The target was a SWIM zinc finger family protein from Cytophagales, possibly a single domain of it.

Target sequence: MLSFTEFEEDIPEKILERGLDYYENRQVEEVEKMGENEFSALVMGSEEYEVYVKIEKDFVTEYACTCPFDYGDVCKHIVAVLFYIRDADPDDFDTSTTSAQLALVFNEISEEEIRNFLLNNLKRNRKLREIFFDEFG

Starting nanobody binder, numbered sequentially along the chain: EVQLVESGGGLVQPGGSLRLSCAASGYTVGTNSMGWYRQAPGKGREFVAAIFSNGYTMYADSVKGRFTISRDNSKNTVYLQMNSLRAEDTAVYYCAAFEGGSGGAGYWGQGTQVTVSS

The predicted pose of the binder on its target:
Amino acid sequence: MLSFTEFEEDIPEKILERGLDYYENRQVEEVEKMGENEFSALVMGSEEYEVYVKIEKDFVTEYACTCPFDYGDVCKHIVAVLFYIRDADPDDFDTSTTSAQLALVFNEISEEEIRNFLLNNLKRNRKLREIFFDEFG
Amino acid sequence: EVQLVESGGGLVQPGGSLRLSCAASGYTVGTNSMGWYRQAPGKGREFVAAIFSNGYTMYADSVKGRFTISRDNSKNTVYLQMNSLRAEDTAVYYCAAFEGGSGGAGYWGQGTQVTVSS
Repeated sequence: MLSFTEFEEDIPEKILERGLDYYENRQVEEVEKMGENEFSALVMGSEEYEVYVKIEKDFVTEYACTCPFDYGDVCKHIVAVLFYIRDADPDDFDTSTTSAQLALVFNEISEEEIRNFLLNNLKRNRKLREIFFDEFG
Repeated sequence: EVQLVESGGGLVQPGGSLRLSCAASGYTVGTNSMGWYRQAPGKGREFVAAIFSNGYTMYADSVKGRFTISRDNSKNTVYLQMNSLRAEDTAVYYCAAFEGGSGGAGYWGQGTQVTVSS
């Protein structure tokens, strides 16, 4: 059982040190609260990894990471996300405004502006371009 | 006791498709989280896909757009639809359940072999 407030006590020291390093170097990004107890995050390592955690009261009841070296227990990326969530201002997790803000912006700009934005970013971002070709190419 | 039984593996050519199934007993698929992991010879077990209790799904970058995880609550079964298979997808695929008090993958099936070879 993994404590949210004291998870350091349950995690091997080497993994904990690596996770703290990731958090302190600002490698945890795009943390979103997806419900009352559920969070997703992007962790920037050698590649981009997605982390999911579910926290009920004082316990982390579900967690997963897309990294290729998940040994079935807590990895450094999950640790980094736990540090982030524990240190964060509770108001940082209002996800209802993100979707609404995106919808408002998309409704206000023209199709030509959207097209030009996409083309410019596709030219400059290999990862996005690869996603685009996989979806539409 | 939780039991997970994978099926649907086999030999397939590059570009082909397979659907893996994971039948669960002692564990309710519809209200709990499930995932798929794989292990190629001589390598560690790596994450493939998960479907969480709230319906949220995650995929490894290497399989996004090609693999789809789903569940059928009436059959207490989780599926992995694998399309556009590549040689690099060759591995033993394991079903995983997150119940067991750890919060992570606590139960594993025995695995099903997927071989992608011309």

All structures and binding outcomes here were computed by a predictive model, and none was measured experimentally.

The first trial changed two binder residues, serine 33 to asparagine in CDR1 and asparagine 54 to leucine in CDR2. The variant scored far below the starting design. Ser33 had made a hydrogen bond to the target's Glu62, while Asn54 had only grazed its Glu38 and Tyr52. The variant could not be placed reliably on the target, and the loss could not be assigned to either substitution alone.

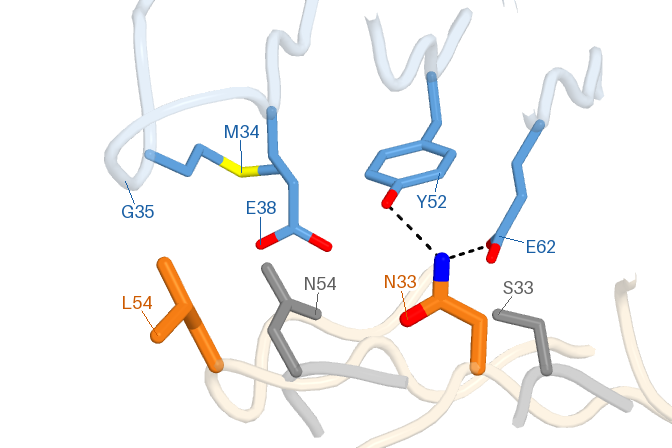
Serine 33 to asparagine and asparagine 54 to leucine near the target's Glu38, Tyr52 and Glu62, with old side chains gray, new ones orange and target residues blue. Dashes in these pictures mark polar contacts in a single prediction; only those that persist from model to model count as bonds in the text.

In CDR3, a trial of glycine 104 to aspartate brought computed binding down. The glycine had lain lightly against the target's Tyr63 and Gly72. Aspartate put a negative charge close to the target's Asp73, and repulsion between the two was a likely cost. The neighbouring binder Gly103 also traded its backbone-to-backbone hydrogen bond with the target's Tyr63 for a different bond to that residue.

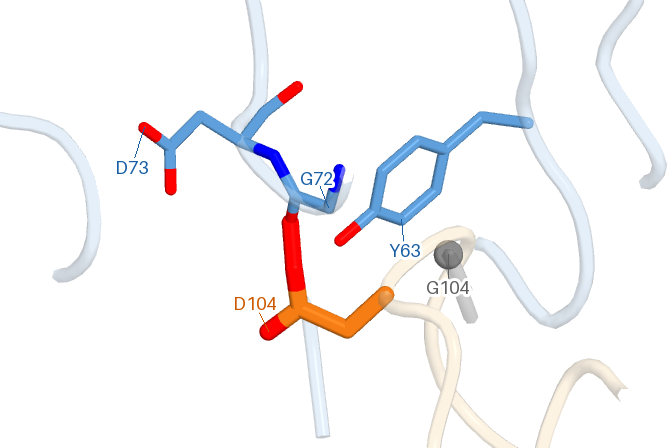
Glycine 104 to aspartate, with the target's Tyr63, Gly72 and Asp73.

Glycine 104 to isoleucine also scored below the starting design. Isoleucine carried no charge, but it only brushed the target's Tyr63 and Asp73. A side chain that branches next to the backbone restricts a loop's shape, and this one may have imposed that restriction without enough packing in return.

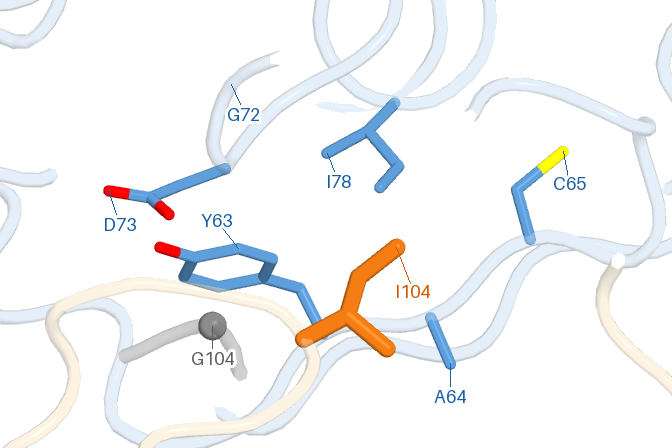
Glycine 104 to isoleucine among target residues including Tyr63, Gly72 and Asp73.

Changing serine 102 to threonine, also in CDR3, left computed binding about level. Ser102 had used its backbone to hydrogen-bond to the target's Tyr63, whereas threonine made only glancing contact with the target's Val60, Thr61 and Tyr63. That bond was apparently dispensable, but the substitution offered no advantage and was not kept.

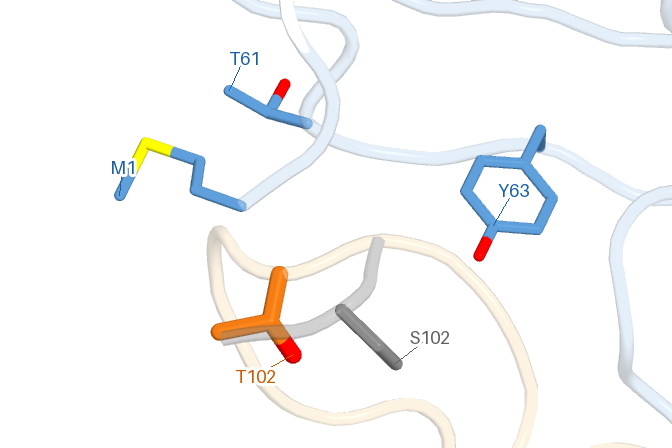
Serine 102 to threonine, with the target's Met1, Thr61 and Tyr63.

With phenylalanine 52 to tyrosine in CDR2, computed binding fell steeply. The binder's Phe52 had packed against Tyr52 and Ala64 on the target's strands, and the variant had no dependable bound arrangement. Tyrosine adds only a hydroxyl, so the result suggested a close-fitting site with little room, or no hydrogen-bond partner, for a polar group at the ring's tip.

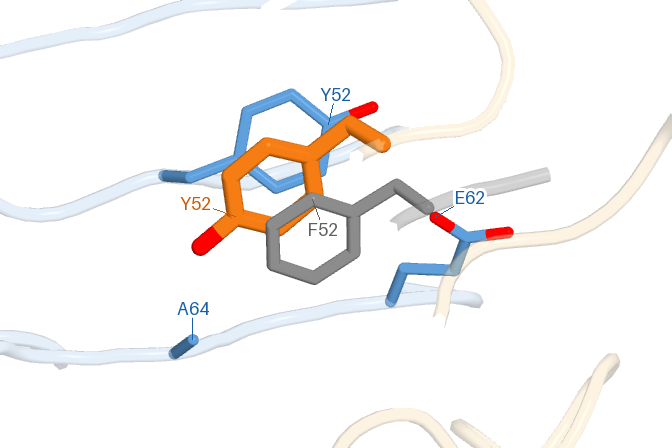
Phenylalanine 52 to tyrosine beside the target's Tyr52, Glu62 and Ala64.

The next trial combined tyrosine 56 to methionine in CDR2 with serine 102 to phenylalanine in CDR3. It scored far below the starting design. Tyr56 had done two jobs, packing against the target's Met34, Ser40 and Tyr52 and hydrogen-bonding to its Glu50. Methionine could supply neither the ring nor the hydroxyl, while phenylalanine added bulk where Ser102 had bonded to the target's Tyr63. The model found no convincing complex, and either change could have been responsible.

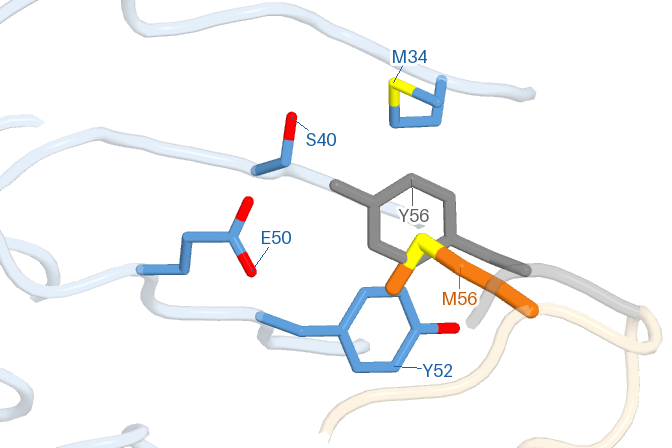
Tyrosine 56 to methionine, with the target's Met34, Ser40, Glu50 and Tyr52.

Serine 33 to alanine raised computed binding, and this variant became the working design. Alanine gave up the serine's hydrogen bond to the target's Glu62 and hardly touched that residue. However, the binder's Asn32 and Phe52 now packed against Glu62, and its framework Tyr37 against the target's Tyr71, although binder Gly103 lost its backbone bond with the target's Tyr63. The smaller side chain may have let its neighbours settle closer, a gain that outweighed the lost bonds.

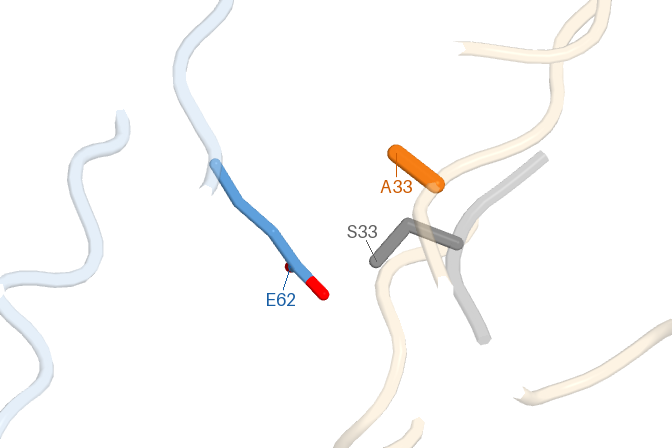
Serine 33 to alanine next to the target's Glu62.

Tyrosine 56 to aspartate scored far below the working design and gave no trustworthy model of the complex. The substitution removed the ring that had rested on the target's Met34 and Tyr52. It also replaced a hydrogen-bond donor to the target's Glu50 with a negative charge, which would be expected to repel that glutamate.

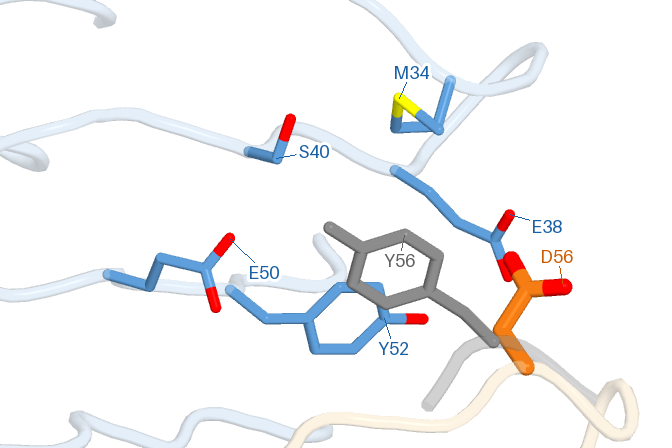
Tyrosine 56 to aspartate amid the target's Met34, Glu38, Ser40, Glu50 and Tyr52.

A trial of serine 53 to tyrosine in CDR2 sent computed binding sharply down. In the working design, Ser53 had hydrogen-bonded to the target's Lys54 and Glu62 through its side chain, and to Glu62 through its backbone as well. Tyrosine merely skimmed these residues and the target's Glu38, and the binder's Tyr37 lost its packing on the target's Tyr71. Although both side chains carry a hydroxyl, tyrosine probably held it too far from the backbone to reach the same partners.

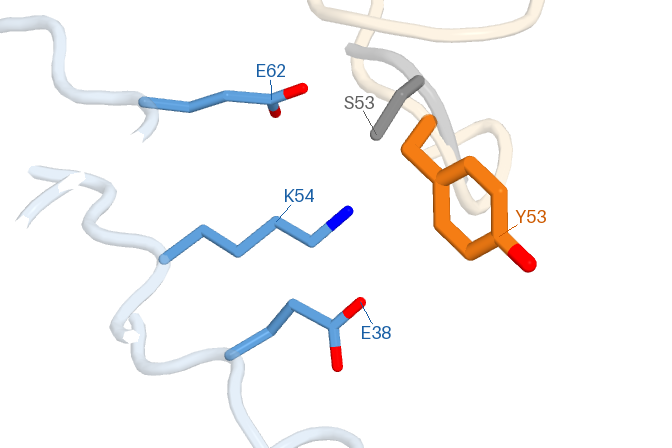
Serine 53 to tyrosine, with the target's Glu38, Lys54 and Glu62.

When methionine 58 was changed to lysine in CDR2, the variant scored far below the working design. Met58 had lain across a broad patch formed by the target's Glu50, Tyr52, Ala64, Cys65 and Thr66. Lysine is similarly long and flexible, and might have paired with Glu50, yet no reliable binding geometry emerged. The cost of burying a charge in this packed patch was a plausible explanation.

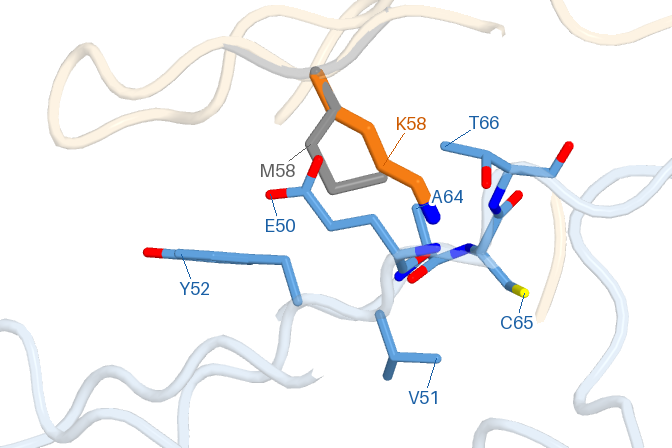
Methionine 58 to lysine, overlaid on the earlier design's pose, near the target's Glu50, Tyr52, Ala64, Cys65 and Thr66.

Phenylalanine 52 to glutamate was tried together with tyrosine 56 to arginine, and computed binding dropped a long way. Both original rings had packed on the target's Tyr52. Phe52 had also met the target's Glu62 and Ala64, and Tyr56 its Met34 and Glu50. The variant's placement was uncertain and the two effects could not be separated, but exchanging both rings for charged chains probably stripped away much of the nonpolar contact.

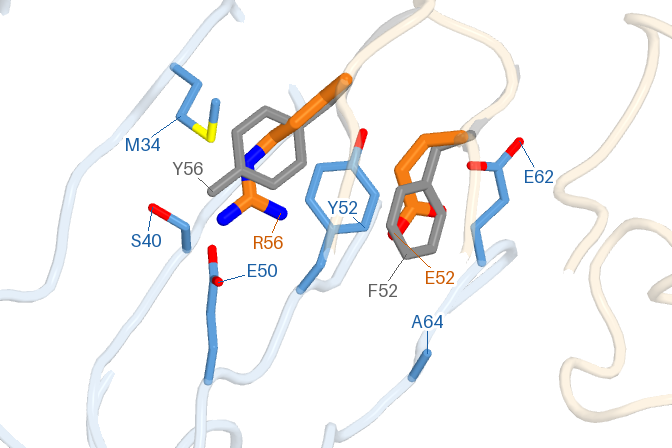
Phenylalanine 52 to glutamate and tyrosine 56 to arginine, overlaid on the earlier design's pose, with target residues including Glu50, Tyr52 and Glu62.

Another pair, serine 53 to tryptophan and glycine 101 to methionine in CDR3, scored far below the working design. Tryptophan could not be expected to reproduce the serine's compact bonds to the target's Lys54 and Glu62, and methionine added a side chain where Gly101 had bonded backbone to backbone with the target's Leu2. No credible complex was predicted. The result agreed with that for tyrosine at position 53, though the effect of methionine remained unknown.

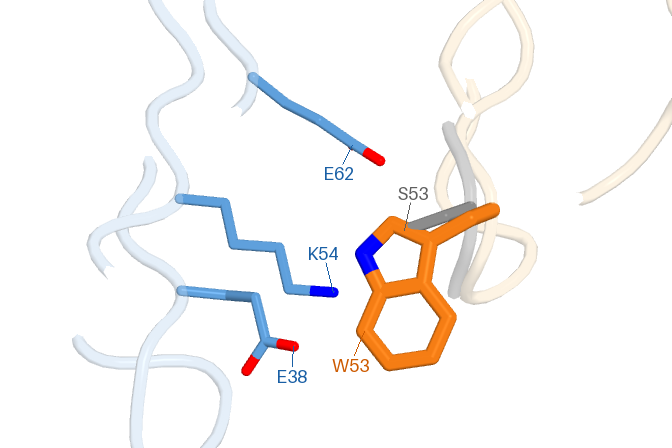
Serine 53 to tryptophan, overlaid on the earlier design's pose, beside the target's Glu38, Lys54 and Glu62.

Methionine 58 to histidine lowered computed binding greatly, again leaving the binder without a well-defined position. A rigid, polar ring was probably unable to follow the surface from the target's Glu50 and Tyr52 across to its Thr66 as methionine had. Together with the lysine result, this suggested that the position needed both flexibility and a nonpolar character.

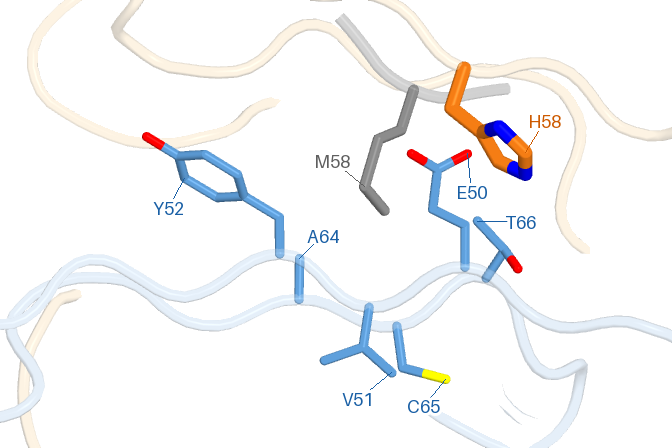
Methionine 58 to histidine among the target's Glu50, Val51, Tyr52, Ala64, Cys65 and Thr66.

Asparagine 54 to valine scored below the working design. Asn54 had by this stage formed a hydrogen bond to the target's Tyr52. Valine, with no polar group on its side chain, made only faint contact with the target's Glu38, Tyr52 and Lys54. It seemed to have surrendered a useful bond in polar surroundings that offered it little packing.

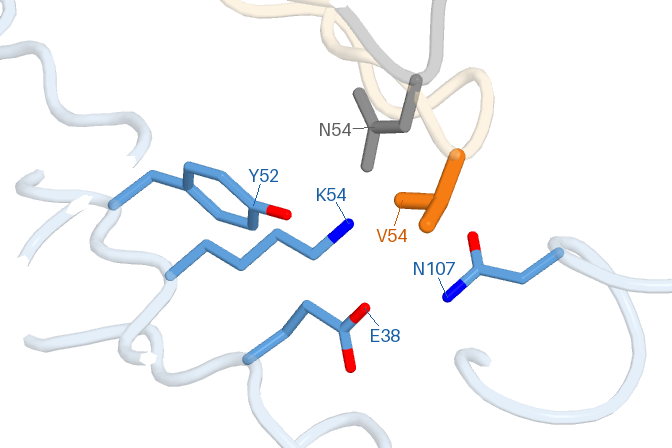
Asparagine 54 to valine near the target's Glu38, Tyr52 and Lys54.

Computed binding went up with glycine 103 to phenylalanine in CDR3, and the substitution joined Ala33 in the working design. Glycine had scarcely reached the target's Tyr63 and Gly72. Phenylalanine packed against the target's Ala64 and Gly72 and made a backbone-to-backbone hydrogen bond with the latter. The binder's Phe98 gained packing on the target's Thr61 and its Gly101 a backbone bond to the target's Tyr63, while its Trp108 lost contact with the target's Tyr71. Alanine and glycine leave room for a broad ring to approach, and filling that room probably helped seat the loop.

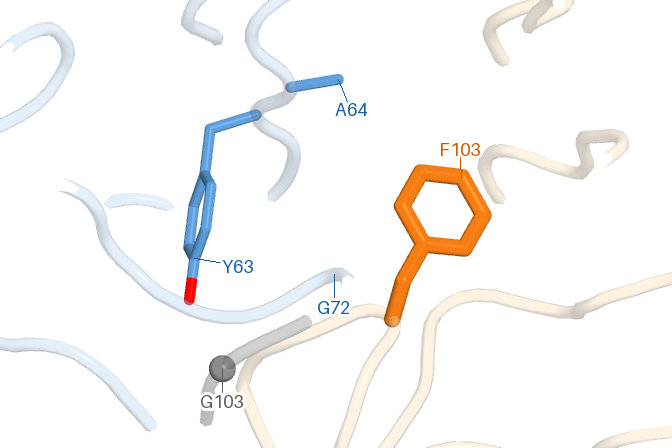
Glycine 103 to phenylalanine, with the old binder overlaid on the new pose, beside the target's Tyr63, Ala64 and Gly72.

The following trial changed phenylalanine 103 to leucine and scored far below the new working design. Leucine left the target's Ala64 and Gly72 and packed on its Leu2 instead. The binder's Ser102 and Gly104 gained backbone bonds to the target's Tyr63, but its Ala33 lost contacts with the target's Glu62, and its Phe98 with the target's Thr61. Hydrophobicity alone was apparently insufficient, and the flat ring may have been what held CDR3 in its favourable arrangement.

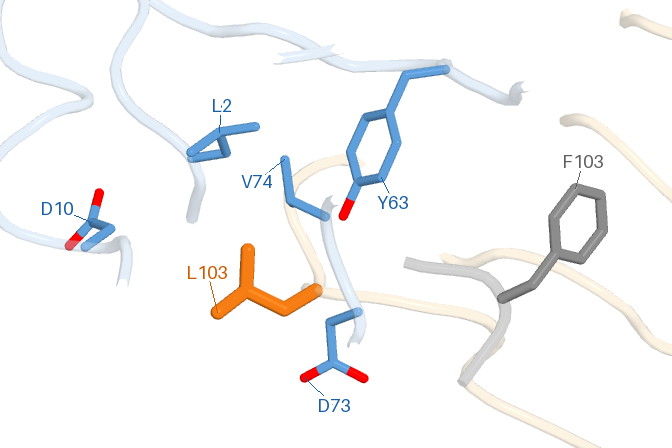
Phenylalanine 103 to leucine, with the old binder overlaid on the new pose, near target residues including Leu2, Tyr63 and Asp73.

Phenylalanine 52 to leucine took computed binding down. Leucine kept the packing on the target's Tyr52 but no longer covered its Glu62 or Ala64. The effect spread along CDR2: Ser53 lost its bond to the target's Lys54, Asn54 switched its bond from the target's Tyr52 to Glu38, and Tyr56 stopped packing on the target's Tyr52. The phenyl ring thus appeared to position its neighbours as well as make contacts of its own.

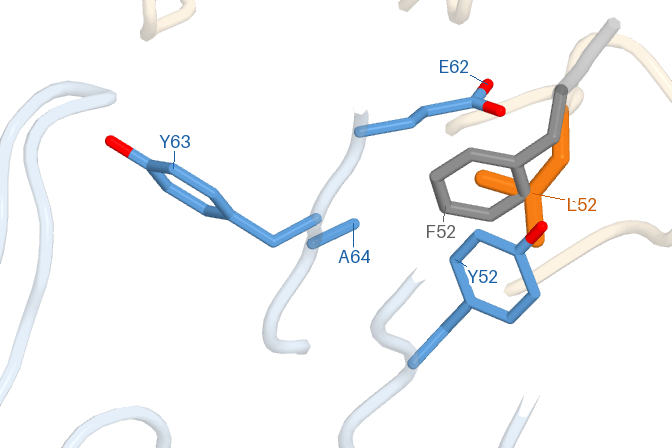
Phenylalanine 52 to leucine, with the target's Tyr52, Glu62, Tyr63 and Ala64.

Two CDR3 substitutions, phenylalanine 98 to leucine and glycine 104 to leucine, together scored above the working design and were kept. Phe98 had packed on the target's Thr61, Glu62 and Tyr63, of which Leu98 retained only Glu62. Leu104 exchanged the glycine's backbone bond with the target's Gly72 for packing on Gly72 and Asp73. The binder's Ser102 and Ala105 also came to rest on Asp73, and its Gly101 bonded backbone to backbone with the target's Tyr63, while its Asn32 and Ala33 lost their contacts with the target's Glu62.

A closer fit of CDR3 against the target's loop may have explained the gain, but neither substitution could be credited alone. Leucine branches farther from the backbone than the isoleucine tried earlier at 104, which may have helped, although the surrounding binder sequence had also changed.

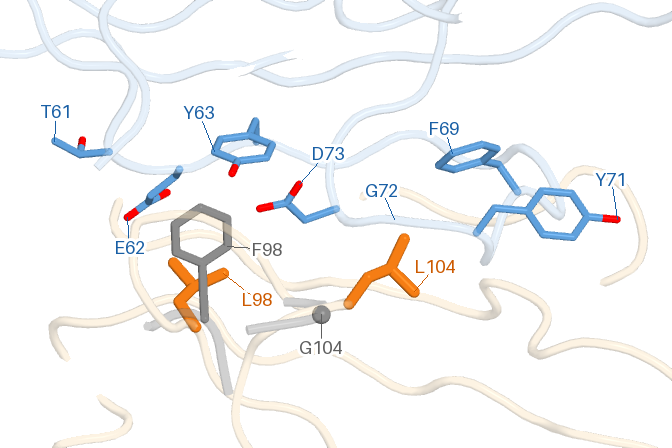
Phenylalanine 98 to leucine and glycine 104 to leucine, with target residues including Thr61, Glu62, Tyr63, Gly72 and Asp73.

That variant was the best overall. It carried Ala33, Leu98, Phe103 and Leu104, scored far above the starting design in computed binding, and had a confidently predicted interface.

Final sequence: EVQLVESGGGLVQPGGSLRLSCAASGYTVGTNAMGWYRQAPGKGREFVAAIFSNGYTMYADSVKGRFTISRDNSKNTVYLQMNSLRAEDTAVYYCAALEGGSFLAGYWGQGTQVTVSS

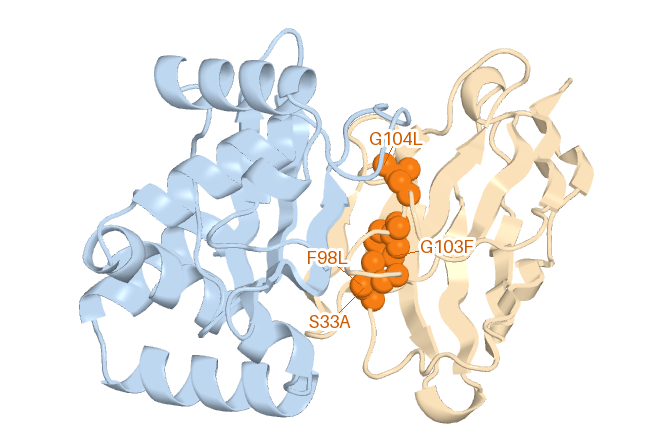
The whole final complex, with the target pale blue, the binder pale orange and the side chains that differ from the start as orange spheres.

The predictions favored a binder that kept its CDR2 intact against the target's strands. This meant phenylalanine at 52 over the target's Tyr52 and Ala64, tyrosine at 56 to pack on the target's Met34, Ser40 and Tyr52 and bond to its Glu50, and a flexible, nonpolar methionine at 58 reaching across to the target's Thr66. Small polar side chains suited the positions between them, with Ser53 bonding to the target's Lys54 and Glu62, and Asn54 to its Tyr52. In the framework, Arg45 bonded to the target's Asp70 and Phe47 packed on its Thr66, though neither was varied.

The predicted gains came from a small alanine at binder position 33 and from reshaping CDR3: an aromatic ring at 103 against the target's Ala64, and leucines at 98 and 104, tested only as a pair, against its Glu62 and its Gly72 and Asp73. The predictions argued against charged replacements at binder positions 56 and 58, a rigid polar ring at 58, bulk at 53, valine at 54, an added hydroxyl at 52, leucine in place of the ring at 52 or 103, and either isoleucine or a negative charge at 104, beside the target's Asp73.